Mutating a minibinder against a BSD domain-containing protein

The target is a BSD domain-containing protein from Candidatus Campbellbacteria, or possibly one domain of it.

Target sequence: MKKQMTEIKIKNFLDDIKISHDAKDFWTRIAGKLSPEEIEAFIILKKENPQDLVRAIEILMRREKALLGKDTKTLKEIFEEEKNMFKDLI

Starting binder, the first reference: EEELEEELEEIEEELEEVMELEEELNFKLLEKDPDDESNSAVRKALIIKYFAPRILARPKRSKKELRRIKRILRSIRRFFAQQIARL

Predicted complex (target, then binder):
């Protein structure tokens, strides 16, 4: 319904959050590829806890690097970290 | 109140299925070169891992918000299943 607002919001999404330059660059590369469902989920996450948003983006960046480099060890470490975060929040 | 609890249970079940499919997809992606669709699947997985636990940790949610979240999780589960079948 407000797709123009959503699109503008996504481009400037991290402007008011303290996050590394590398993470902002990463976001710029992926933001245009996000589905409406992904965009909505990121918006909700930012409202709930901006620190969780920062951590999510940083993990996505690390995961992309590990996949491109075929770094199986790092990917397993990231997946275990994600599982532990889920259990801690439940 | 009972309806909210049922929605939360359905969300938890859907999240667990999504995490199982995500793990399967991750192992397939290690065997093959990633492409834009597989990278999108990875992004969806991480969004869900941070999104769903936040909602489960809060005691107060409207039914509308919970149904919206459930729809998002179902869409992502279907997408993962499609990517696993494609690869």
């Amino acid at each position: 319904m407000k797709k123009q607002m959503t699109e503008i919001k996504i481009k400037n999404f991290l402007d008011d959050i303290k996050i590394s330059h590398d993470a902002k660059d990463f976001w710029t590369r992926i933001a245009g590829k996000l589905s409406p469902e992904e965009i909505e989920a990121f918006i909700i996450l930012k409202k709930e806890n901006p620190q969780d948003l920062v951590r999510a983006i940083e993990i996505l960046m690390r995961r992309e690097k590990a996949l491109l480099g075929k770094d199986t060890k790092t990917l397993k470490e990231i997946f275990e970290e994600e599982k532990n975060m889920f259990k801690d929040l439940i | 109140e009972e309806e909210l609890e049922e929605e939360l249970e359905e969300i938890e079940e859907e999240l667990e299925e999504v995490m199982e499919l995500e793990e399967e997809l991750n192992f397939k992606l290690l065997e093959k070169d990633p492409d834009d669709e597989s990278n999108s699947a990875v992004r969806k997985a991480l969004i869900i891992k941070y999104f769903a636990p936040r909602i489960l940790a809060r005691p107060k949610r409207s039914k509308k918000e919970l149904r919206r979240i459930k729809r998002i999780l179902r869409s992502i589960r279907r997408f993962f299943a499609q990517q696993i079948a494609r690869l």

All structures and binding effects here are computed, and none has been measured.

What is the verdict on L46Q with I47T? Predicted neutral, so the reference stays. On the binder's second helix, L46 packs against target I59, L60 and E82, and I47 against target E38, A41 and F42. Both become polar, but the mutant has no reliable pose, so contacts cannot explain the tie.

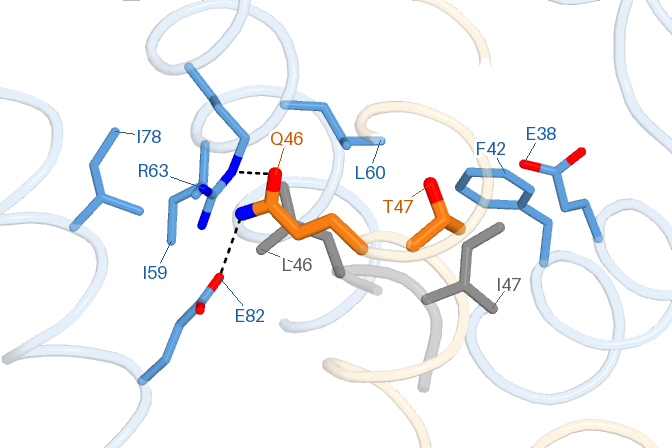
L46Q and I47T near target F42, I59 and L60, with old side chains gray, new ones orange and target residues blue. Dashes in these pictures mark polar contacts in a single prediction; only those that persist from model to model count as bonds in the text.

Would swapping in F51D and E65K be an upgrade? No, a predicted downgrade, and both are dropped. Binder F51 rests on target A41 and I44, while E65, on the third helix, has no steady partner. The mutant's pose is uncertain, but putting a charge against that nonpolar patch is a plausible cost.

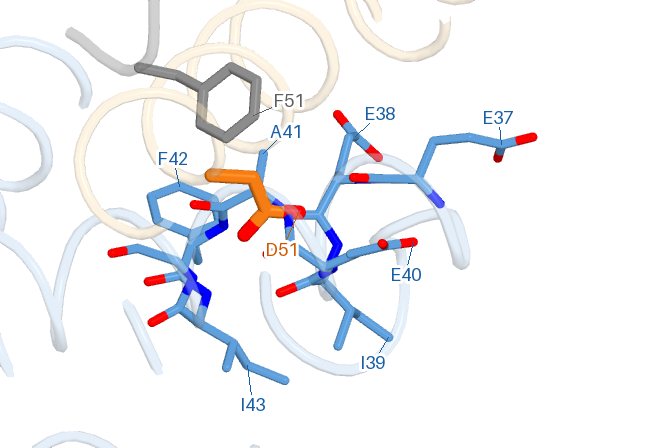
F51D near target A41 and I44, with the mutant laid onto the earlier pose.

How does a mutant with V42Q, R54K and A57I compare with the reference? It probably matches it, and is not kept. The pose shifts. Binder position 42 leaves target R63 and L67, and the salt bridge from position 54 moves from target D52 to E82. The new I57 reaches target D52, F86 and L89, so gains may offset losses.

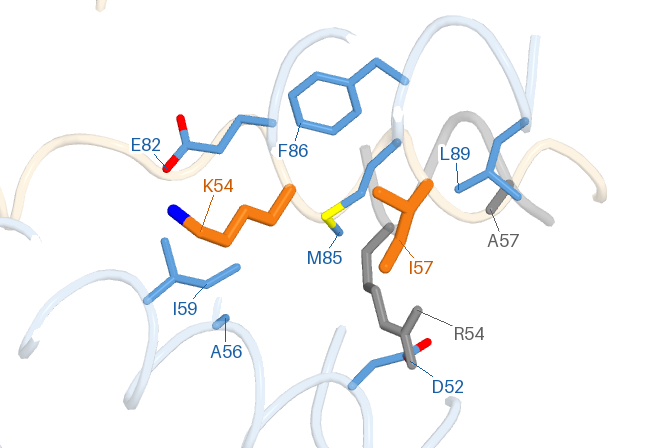
R54K and A57I near target D52, E82, F86 and L89, with the old binder laid onto the new pose.

Do E23W, L29F and L30S tend to improve or spoil binding? They are predicted to spoil it, and are discarded. On the binder's first helix, E23 touches target F79, L29 touches target L67, and L30 sits against target T72 and L75. Serine is probably too small and polar to replace L30, though without a trustworthy pose no single mutation can be blamed.

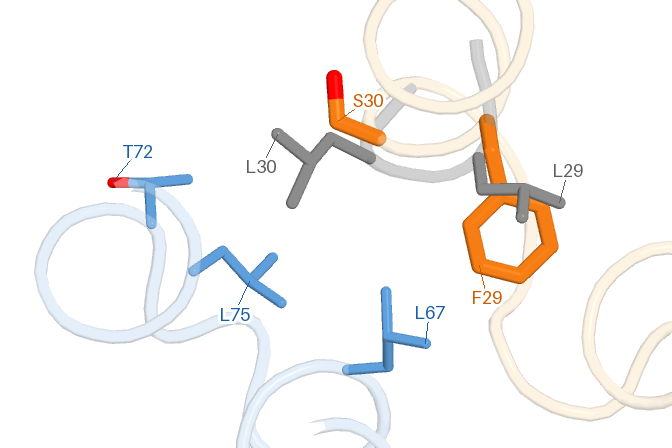
L30S and L29F near target L67, T72 and L75.

Do L30I and R43I affect binding? They don't appear to in the prediction, and the reference stands. Isoleucine at binder position 30 only grazes target T72 and L75. At position 43, it keeps the arginine's contact with target L60 and trades target I30 for E64. Side chains that can still offer nonpolar surface seem tolerable here.

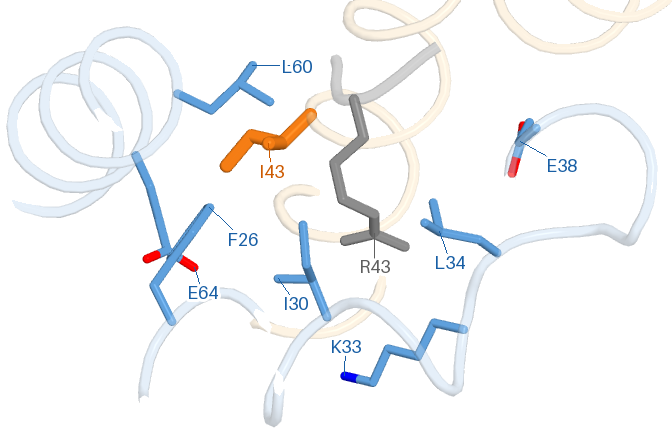
R43I near target I30, L60 and E64.

What is the verdict on K44Y with R58H? Computed as neutral, so neither is kept. Binder K44 gives up its salt bridge to target E38, and the tyrosine lies against target I30 and K33. In the loop after the second helix, histidine barely reaches target E48, which R58 paired with. New packing may make up for the lost charge pairs.

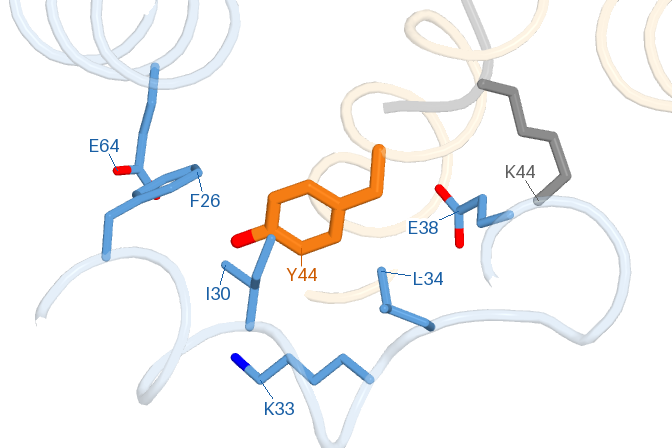
K44Y near target I30, K33 and E38, with the old binder laid onto the new pose.

Suppose N26L, L46V and F51Y go in: is that an upgrade? No, the prediction is more of a wash, and the reference is unchanged. Binder position 26 loses its hydrogen bond to target R63, although binder L30 and K32 gain backbone hydrogen bonds with target K70. V46 still covers target I59 and L60, and Y51 still meets target I44, so the nonpolar contacts largely survive.

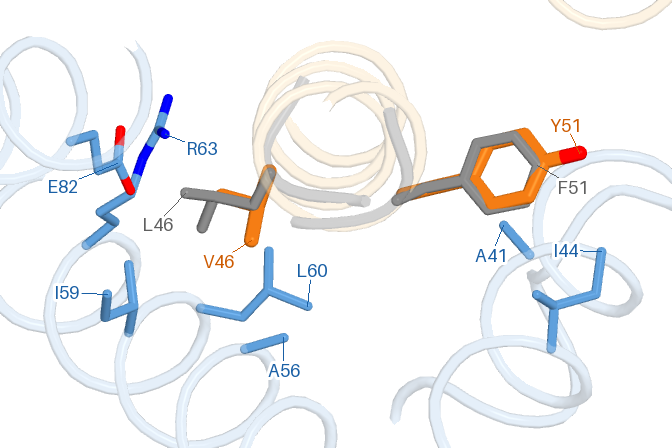
L46V and F51Y near target A41, I44, I59 and L60.

How do S40R and K44N fare against the reference? They probably match it, and are left behind. Binder S40 brushes target E38 and K44 pairs with it, but neither replacement finds a steady partner as the pose shifts. The salt bridge from K44 again looks dispensable.

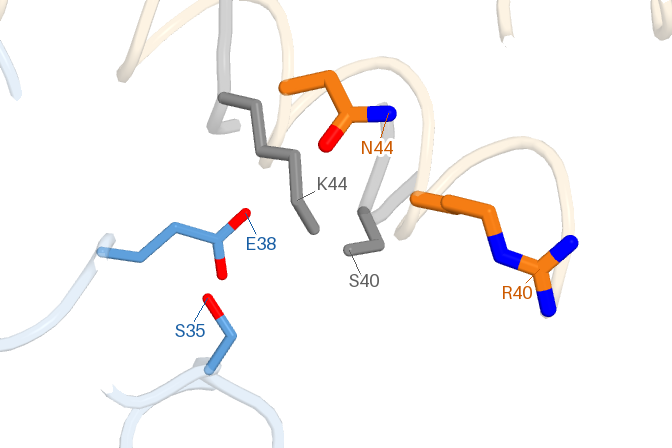
K44N and S40R near target S35 and E38.

Do L15N, P34L and P53A improve or spoil binding? They are predicted to improve it greatly, and this mutant becomes the reference. Binder position 15 stays on target F86, loop position 34 stays on target L67 and L68, and position 53 keeps target F86 but leaves L89. Elsewhere, binder L30 gains a backbone hydrogen bond to target K70, and binder K44 pairs with target E37. These contacts hardly explain so large a gain. Removing prolines may let the backbone settle, especially within the second helix, but the mutations are not tested separately.

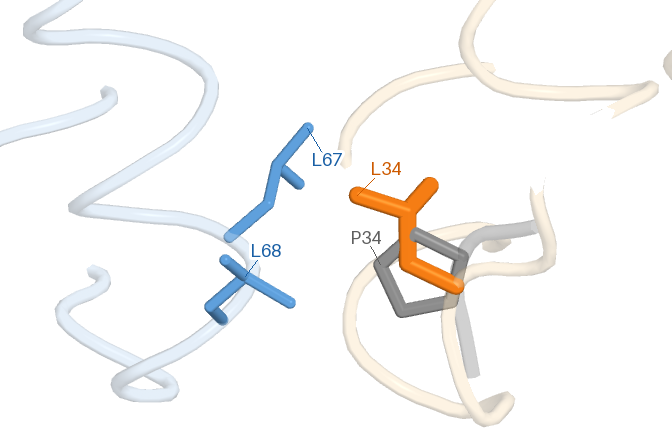
P34L near target L67 and L68.

Do N15F and I48L affect binding? They seem to: predicted binding improves greatly, and both join the reference. Binder position 15 still touches target F86, now with an aromatic ring that should suit it better than a polar amide. Position 48 stays against target E37, while binder K49 and R68 gain salt bridges to target E82 and E40. The ring is an attractive explanation, but I48L may contribute too.

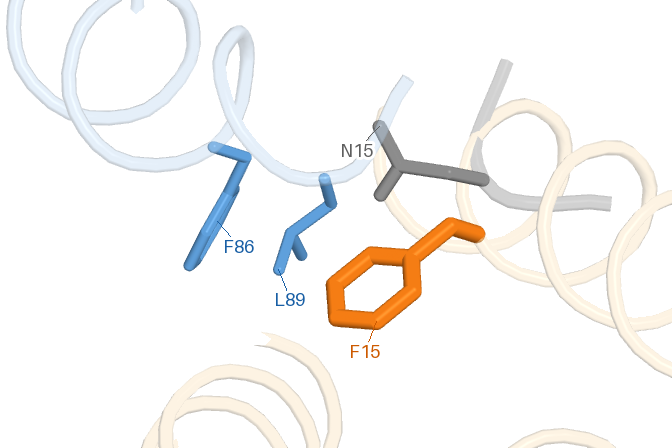
N15F near target F86 and L89.

What is the verdict on M19E, E23Y and R58K? Strongly detrimental in the prediction, so the reference stays. Binder M19 spans target F79, E82, K83 and F86, whereas glutamate touches only K83. Y23 remains on target F79, and K58 loses the salt bridge to target E48. Since R58H is tolerated in an earlier mutant, replacing the flexible, nonpolar methionine with a charge is the likelier cost.

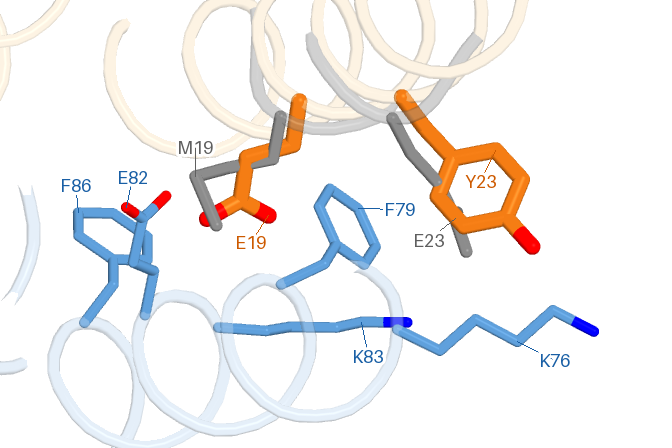
M19E and E23Y near target F79, E82, K83 and F86.

Would L30W with F51I be an upgrade? No, a large predicted downgrade, and neither is kept. Binder W30 holds on to target K70, T72 and L75 but loses L67. I51 keeps target A41 and I44 and adds L45, while binder R54 loses its salt bridge to target E48. So much survives that contacts explain little. Tryptophan may be too bulky, or position 51 may need a ring.

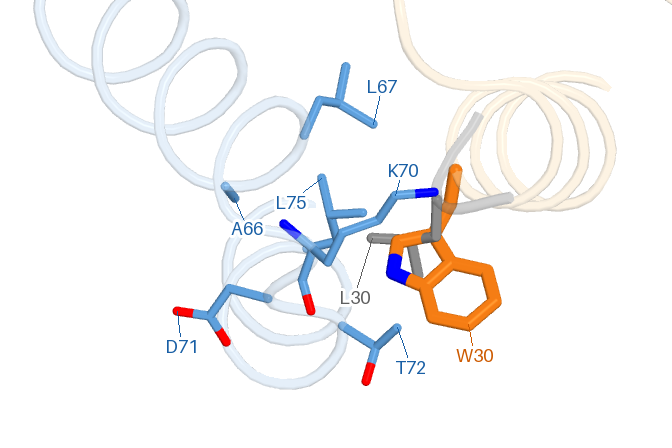
L30W near target L67, K70, T72 and L75.

How does a mutant with R43I, L46Q and Y50F compare with the reference? It probably underperforms it by far, and is set aside. Binder I43 adds packing on target F26 and L60 but loses the salt bridge to target E38. Q46 forms hydrogen bonds with target R63 and E82, while F50, lacking a hydroxyl, loses its bond to target E82 and slips off target L60 and F86. R43I and L46Q each appear in earlier neutral mutants, which casts suspicion on Y50F, although the reference has changed since then.

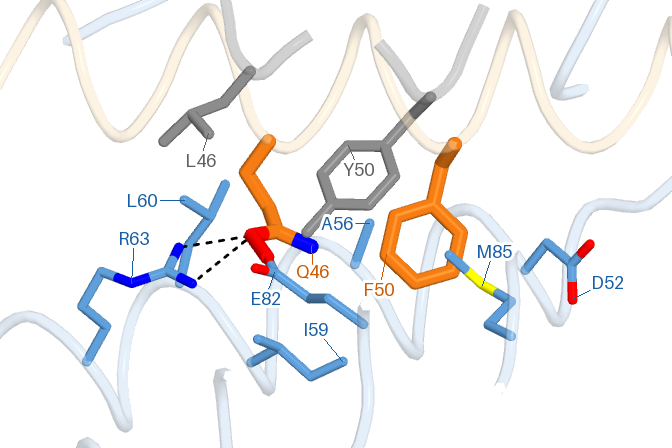
Y50F and L46Q near target A56, L60, R63, E82 and M85.

Do Y50Q and L56A tend to improve or spoil binding? They are predicted to spoil it badly, and are dropped. Binder Y50 packs among target A56, L60, E82, M85 and F86, and glutamine retains only A56. Binder position 56 barely meets the target before or after. Losing the tyrosine's ring and hydrogen bond is therefore the likely cause, though L56A could also affect the binder's fold.

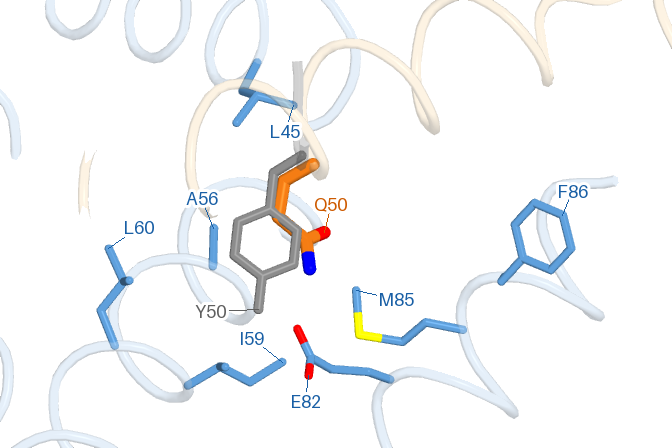
Y50Q near target A56, L60, E82, M85 and F86.

Do A57S and L73F affect binding? They seem to: predicted binding weakens, so the reference stands. Binder A57 skims target L89, and serine adds a hydrogen bond to its backbone. Position 73, on the third helix, has no steady target contact in either form. The new bond does not explain a loss, but more distant contacts fade, including binder M19 with target E82.

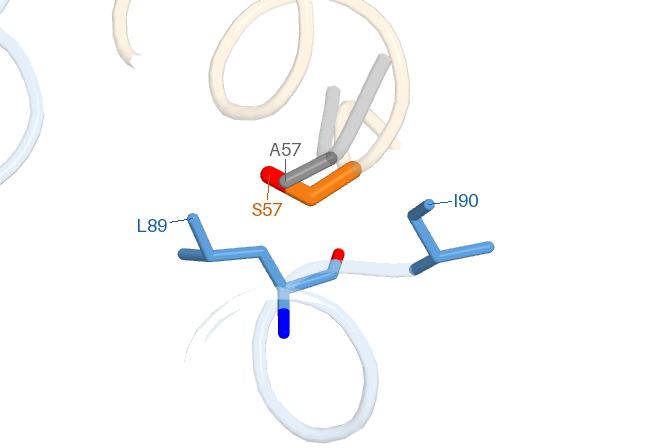
A57S near target L89 and I90.

What is the verdict on D36Y with R54K? Predicted detrimental, and both are discarded. Binder D36 has no steady partner, and tyrosine adds a hydrogen bond to target K33. Binder R54 bridges target E48 and D52, whereas lysine pairs only with D52. Arginine's broader charged group may matter in this pose. That would fit the earlier neutral mutant with R54K, where the arginine being replaced pairs with D52 alone.

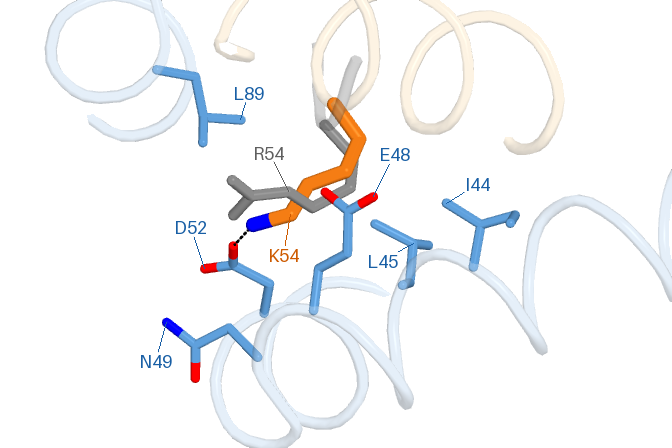
R54K near target L45, E48, N49 and D52.

Would E12L with L29Y be an upgrade? No, a predicted wash, so the reference stays. Binder position 12 still touches target I90, and position 29 still packs on target L67, adding a backbone hydrogen bond to target K70. Neither site seems to reward these more nonpolar or larger side chains.

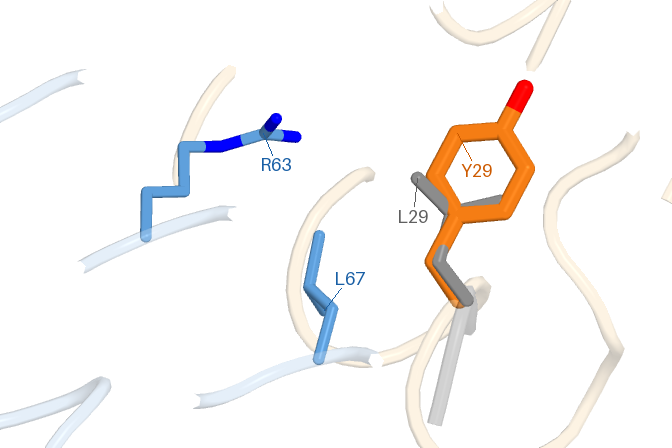
L29Y near target R63 and L67.

The best design carries L15F, P34L, I48L and P53A. It is predicted to bind far better than the starting binder, with a confidently modelled interface.

Final sequence: EEELEEELEEIEEEFEEVMELEEELNFKLLEKDLDDESNSAVRKALILKYFAARILARPKRSKKELRRIKRILRSIRRFFAQQIARL

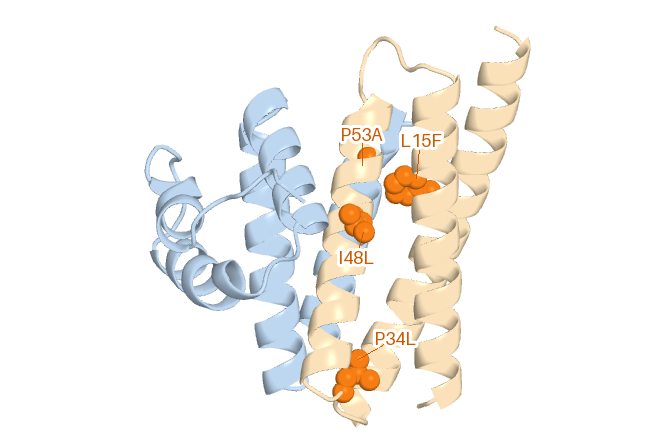
The final complex, with the target pale blue, the binder pale orange and side chains that differ from the start as orange spheres.

What does this target want from a binder? The predictions favor nonpolar cover for target F79 and F86, supplied by binder F15 and M19, and a tyrosine at binder position 50 that packs between target L60, M85 and F86 while hydrogen bonding to E82. They favor a medium aliphatic side chain at binder position 30, against target L67 and L75, and an aromatic one at 51, beside target A41 and I44. Binder L46 and I47 also cover target L60, though they appear more forgiving.

Around this core, the predictions favor positive binder residues facing the target's acids, particularly R54 between target E48 and D52, and the better designs have no proline at binder positions 34 and 53. They disfavor mutants with a negative charge at binder position 19 or 51, serine or tryptophan at 30, or a replacement for Y50. Because every mutant combines mutations, each of these preferences remains an inference.